Scientist: The target is the CRISPR-associated exonuclease Cas4 from a Candidatus Bathyarchaeota archaeon, possibly just one domain of it: MRGSTSGGKPVISAWDISQYYYCKRKLYFLKVLGVPAPARRKMERGREVDEAEGKLMARRKTLYGFERGEIAEVIEGLYLFDEELGLEGEVDQTVILKSGEVIPVDVKYTDISTIQKHYKKQLTAYAILLDKQFNTNVRRAVVRFAKQRKSVHTPITWRDKKTLMAELQNIRSLINNETIPKPASPRKCGYCEVRKYCEAYK

The starting design is an 80-residue minibinder: MSRKLDLDDPADRERYDELNREAARITVEAIRQYRANGESLSHPLEKRLAEIGRQMPDGDPELQVRRGREAVRRAAEAAR

How does it sit?

Colleague: Helix 1 lies across the target's strands and loops. Its D17 forms a salt bridge with target R139, R25 hydrogen-bonds to the backbone of target S99, and T27 and V28 rest on target F134. Helix 3 meets target K132, Q133 and N135. All structures and binding effects here come from computation, not measurement. The baseline for each step is the best design so far.

Scientist: With A23→Y in the binder, would the complex be more or less stable?

Colleague: Much less stable, by prediction. A23, in helix 1, only grazes target F134 and N135, and with tyrosine no reliable binding pose emerges. There may be no room for a ring.

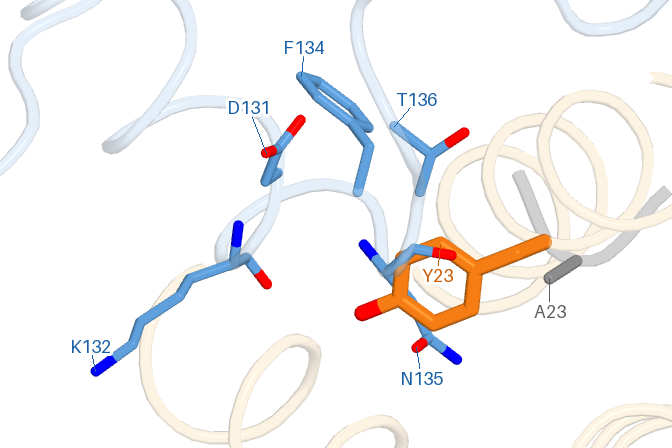
A23→Y overlaid on the baseline pose near target F134 and N135, with the old side chain gray, the new one orange and target residues blue. Only one of the repeated predictions is pictured each time, with dashes for its possible hydrogen bonds; a bond that most other predictions lack is treated as absent in the text.

Scientist: Would D17→L + N20→H bind better or worse than the baseline?

Colleague: Far worse, the model suggests. In helix 1, D17 pairs with target R139, while N20 lies against target T136 and N137. The variant has no dependable placement. Leucine cannot form a salt bridge and histidine adds bulk, but their effects aren't separated.

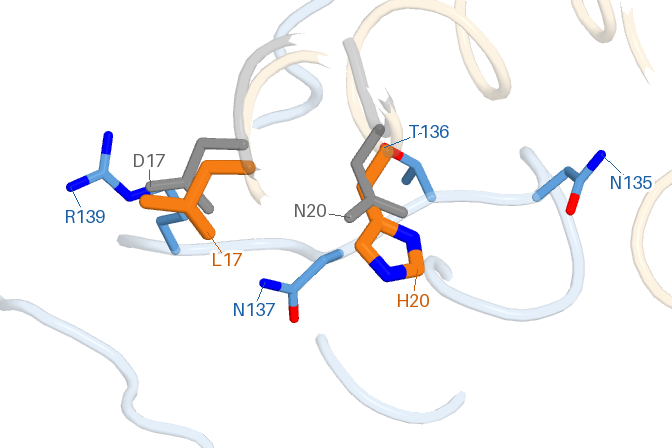
D17→L + N20→H overlaid on the baseline pose near target T136, N137 and R139.

Scientist: Is I31→H bad news for binding?

Colleague: Yes, predicted binding suffers badly. I31, in helix 1, just brushes target Q133 and F134, and histidine leaves the pose uncertain. Such light contact explains little, though a polar ring may fit less well than an aliphatic side chain.

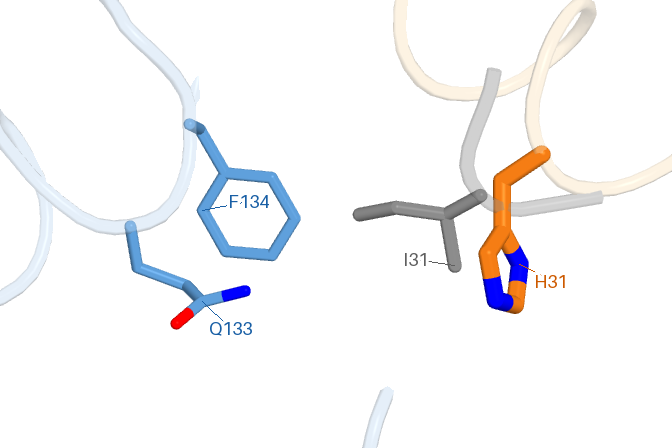
I31→H overlaid on the baseline pose near target Q133 and F134.

Scientist: Does R25→E reduce affinity?

Colleague: Yes, computed affinity falls sharply. R25 lies along target S99 and G100 and bonds to the S99 backbone. With glutamate, the binder isn't convincingly docked. The likely reason is that its shorter, negative side chain cannot donate a hydrogen bond to a backbone carbonyl.

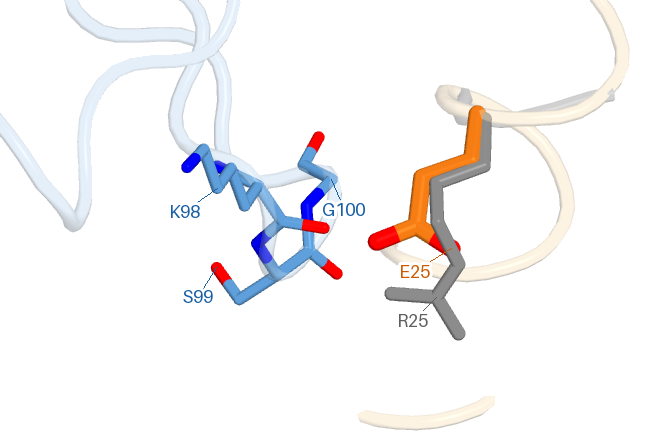
R25→E overlaid on the baseline pose near target K98, S99 and G100.

Scientist: What would you expect N20→S to do to binding strength?

Colleague: Probably strengthen it, so it enters the baseline. Serine still touches target T136 and N137, though the binder's backbone hydrogen bond to T136 goes. Elsewhere, binder L7 gains packing and a backbone hydrogen bond with target W158, and binder D8 pairs with target K162. Binder R21, A24 and V28 lose touch with target S99, T136 and F134, respectively. The smaller side chain may let the helix settle differently.

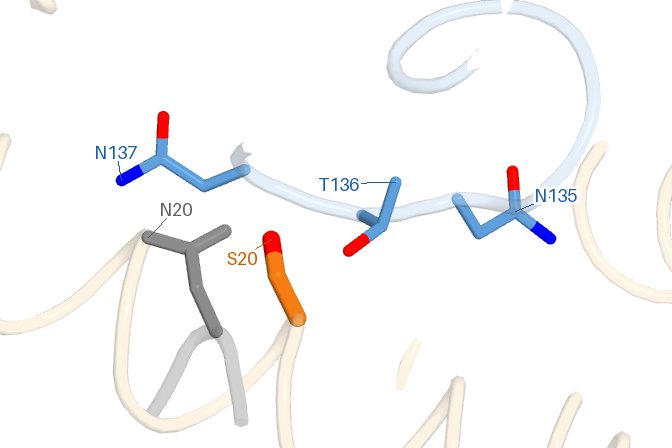
N20→S beside target N135, T136 and N137.

Scientist: What's the verdict on D17→L + A24→N?

Colleague: Unfavourable, with much weaker predicted binding. D17 now bonds to target N137 as well as R139, and A24, further along helix 1, rests on target G100. No trustworthy pose remains. Leucine cannot make either polar bond, but asparagine might also crowd the glycine.

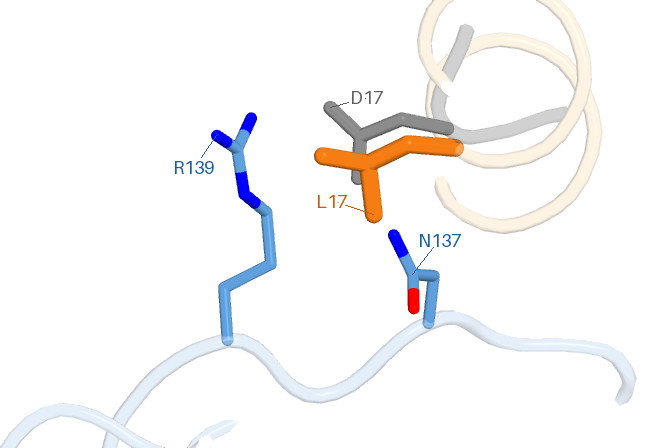
D17→L overlaid on the baseline pose near target N137 and R139.

Scientist: Would A79→S make the complex more or less stable?

Colleague: More stable in the model, and it is carried forward. A79, at the end of helix 3, has no lasting contact with the target. Serine touches target E76 and hydrogen-bonds to its backbone, so the added hydroxyl plausibly secures that edge of the interface.

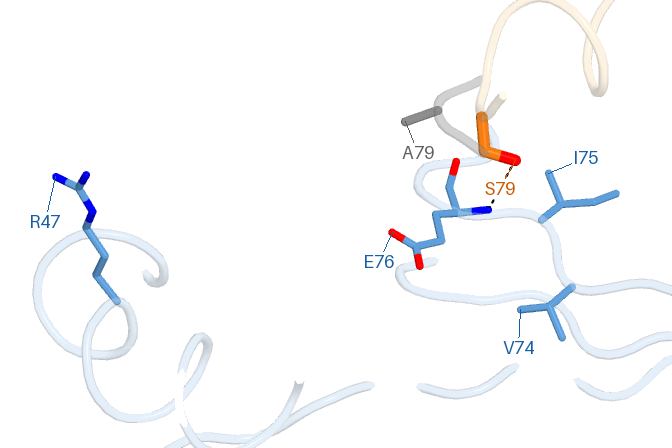
A79→S near target V74, I75 and E76.

Scientist: Would D17→E bind better or worse than the baseline?

Colleague: Far worse, by prediction. Aspartate engages target N137 and R139, whereas glutamate yields no credible pose. The charge is the same and only one methylene is added, which suggests that the acid's exact reach matters.

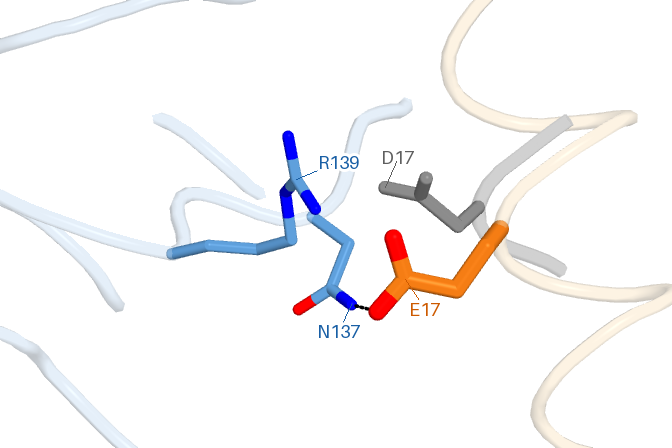
D17→E beside target N137 and R139.

Scientist: Is A23→S + T27→I bad news?

Colleague: No, predicted binding rises, and both join the baseline. Where alanine only skimmed target N135, S23 hydrogen-bonds to the backbone of target F134. I27 lies on F134 as threonine did, but offers a more hydrophobic surface. In helix 3, R67 gains a hydrogen bond to target N135, and R74 meets target Y79. Both changes make chemical sense, but neither can be credited alone.

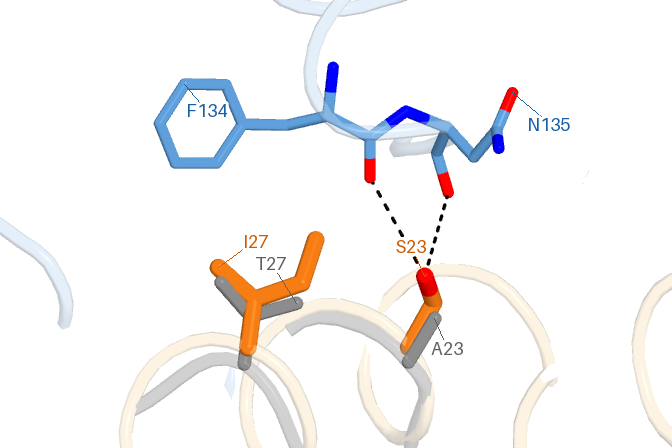
A23→S + T27→I beside target F134 and N135.

Scientist: Does R35→H + Q64→Y reduce affinity?

Colleague: Yes, modelled affinity drops. R35, in helix 1, forms a salt bridge with target E73, while histidine makes no stable contact. In helix 3, Y64 still touches target N135 but lacks the backbone hydrogen bond Q64 had there. Binder A71 also loses target F134. The missing salt bridge is a plausible cause, though either change could contribute.

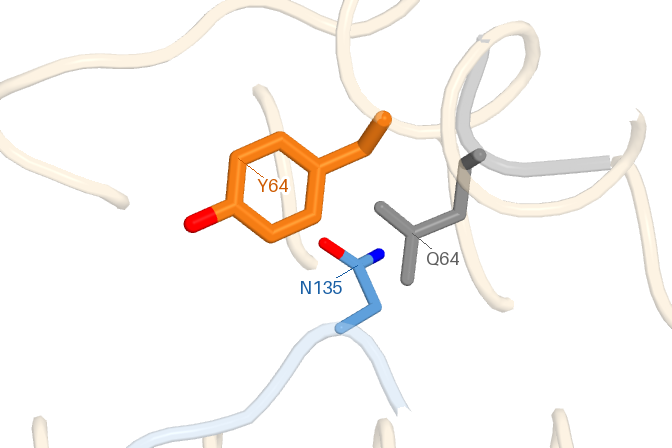
Q64→Y beside target N135.

Scientist: What do you expect from S23→D + I27→Q?

Colleague: Probably much weaker binding. S23 bonds to the backbone of target F134 and I27 packs against that residue, but the variant can't be placed with any certainty. Aspartate is a poor partner for a backbone carbonyl, and glutamine puts a polar group by the ring. Either or both could be responsible.

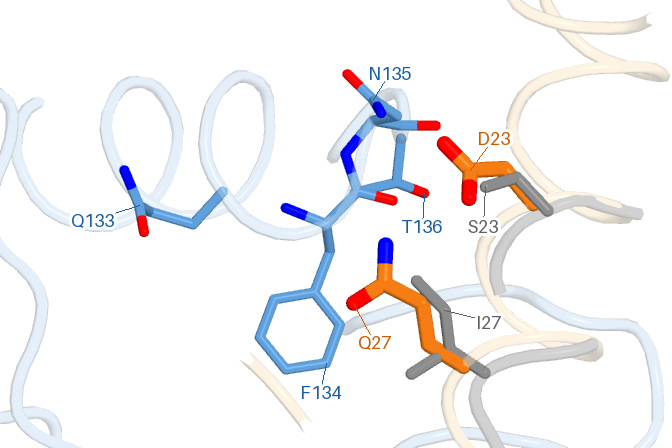
S23→D + I27→Q overlaid on the baseline pose near target F134 and N135.

Scientist: And the verdict on V28→I?

Colleague: Strongly unfavourable for predicted binding. V28, in helix 1, sits against target E73 and I96. Isoleucine keeps I96 but trades E73 for target A72. That small shift doesn't explain so large a loss, though the extra carbon may disturb a snug fit.

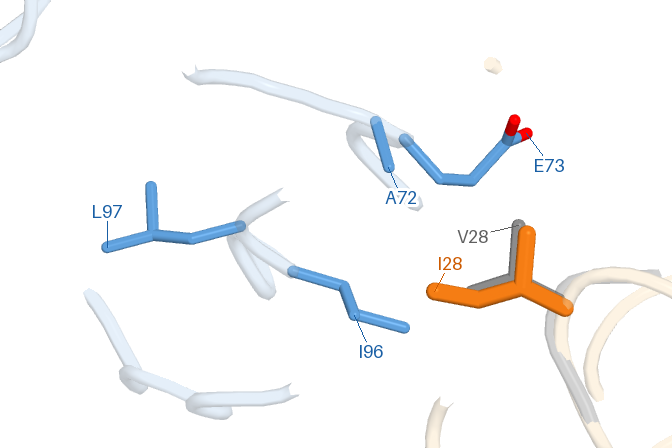
V28→I beside target A72, E73 and I96.

Scientist: With R67→E + A78→E, is the complex more or less stable?

Colleague: It is computed to be far less stable. R67 hydrogen-bonds to target N135 and the backbone of target K132, despite sharing that lysine's charge. A78, near the end of helix 3, rests on target L78. With two glutamates, the docking becomes unreliable. Lost hydrogen bonds or a charge beside the leucine might outweigh any attraction to K132.

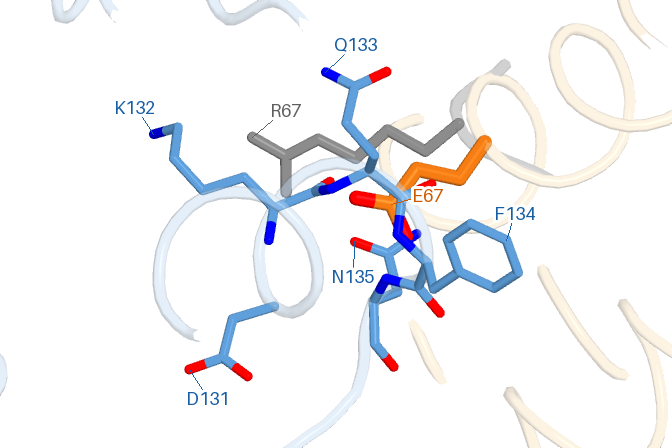
R67→E overlaid on the baseline pose near target K132, Q133 and N135.

Scientist: Would I31→L + Q64→I bind better or worse than the baseline?

Colleague: Better, according to the prediction, so both are kept. I31 by now only grazes target E73 and I75, whereas leucine packs against E73. I64 stays on target N135 without the backbone hydrogen bond. Binder R67 gives up N135 and its bond to the K132 backbone, and forms a salt bridge with target D82. Improved packing may be the reason, but the credit can't be divided.

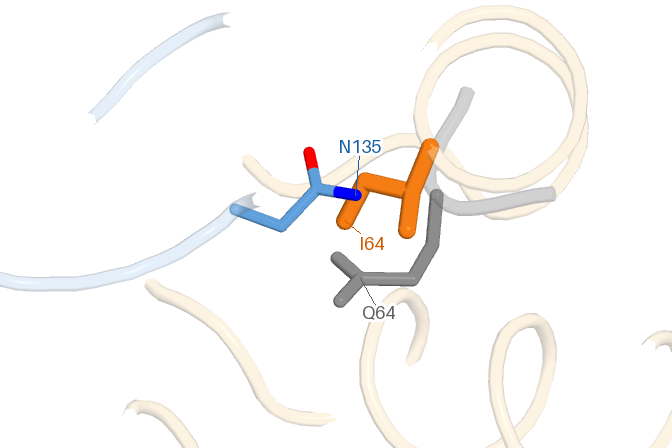
Q64→I beside target N135.

Scientist: Is R67→L bad news for binding?

Colleague: No, predicted binding is about the same, and the baseline keeps arginine. Leucine retains the packing on target K132 and the binder's backbone hydrogen bond to target Q133. It loses the salt bridge with target D82 but also the like-charge clash with K132, and those may cancel.

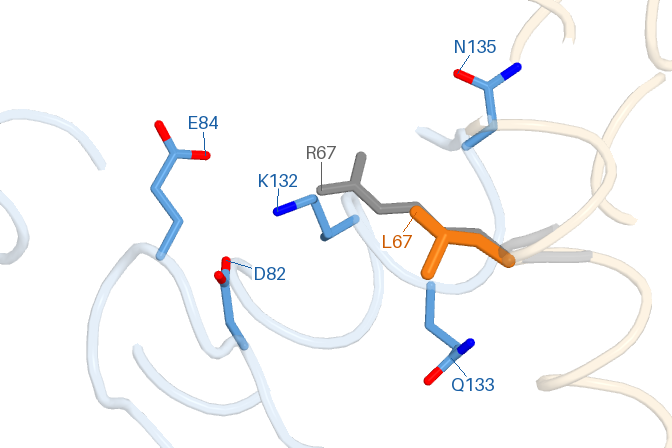
R67→L near target D82, K132 and Q133.

Scientist: Which design comes out best overall?

Colleague: The one with N20→S + A23→S + T27→I + I31→L + Q64→I + A79→S. It is predicted to bind far better than the start, with a confidently modelled interface. Its sequence is: MSRKLDLDDPADRERYDELSRESARIIVEALRQYRANGESLSHPLEKRLAEIGRQMPDGDPELIVRRGREAVRRAAEASR

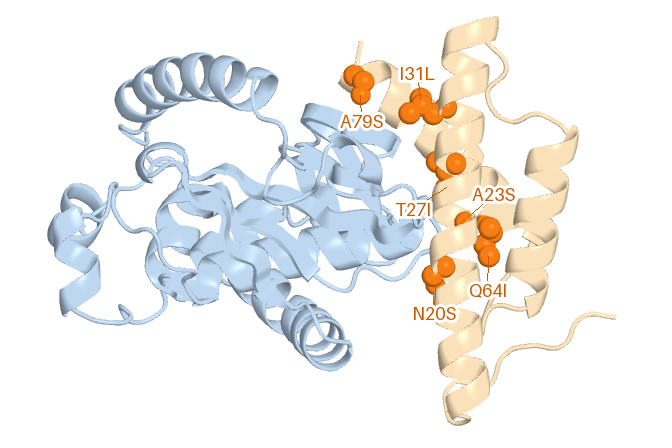
The whole final complex, with the target pale blue, the binder pale orange and side chains that differ from the start as orange spheres.

Scientist: So what does this target want from a binder?

Colleague: The predictions favour a closely fitted helix 1 with well-placed charges: aspartate at 17 for target N137 and R139, arginine at 25 for the target's S99 backbone, and probably arginine at 35 for target E73. Small serines suit 20 and 23, beside the target's F134 to N137 stretch. The best design has aliphatic side chains at 27 against target F134, at 28 against target I96 and at 31 against target E73.

On helix 3, it has isoleucine at 64 against target N135 and alanine at 78 against target L78, while 67 accepts arginine or leucine. Serine is favoured at 79, although its bond to target E76 isn't seen in the final model, nor are the earlier contacts of binder L7 and D8.

The predictions argue against tyrosine at 23, histidine at 31 and charge reversal at 25. They also disfavour even one extra carbon at 17 or 28, so a chemically conservative change is not necessarily a safe one here.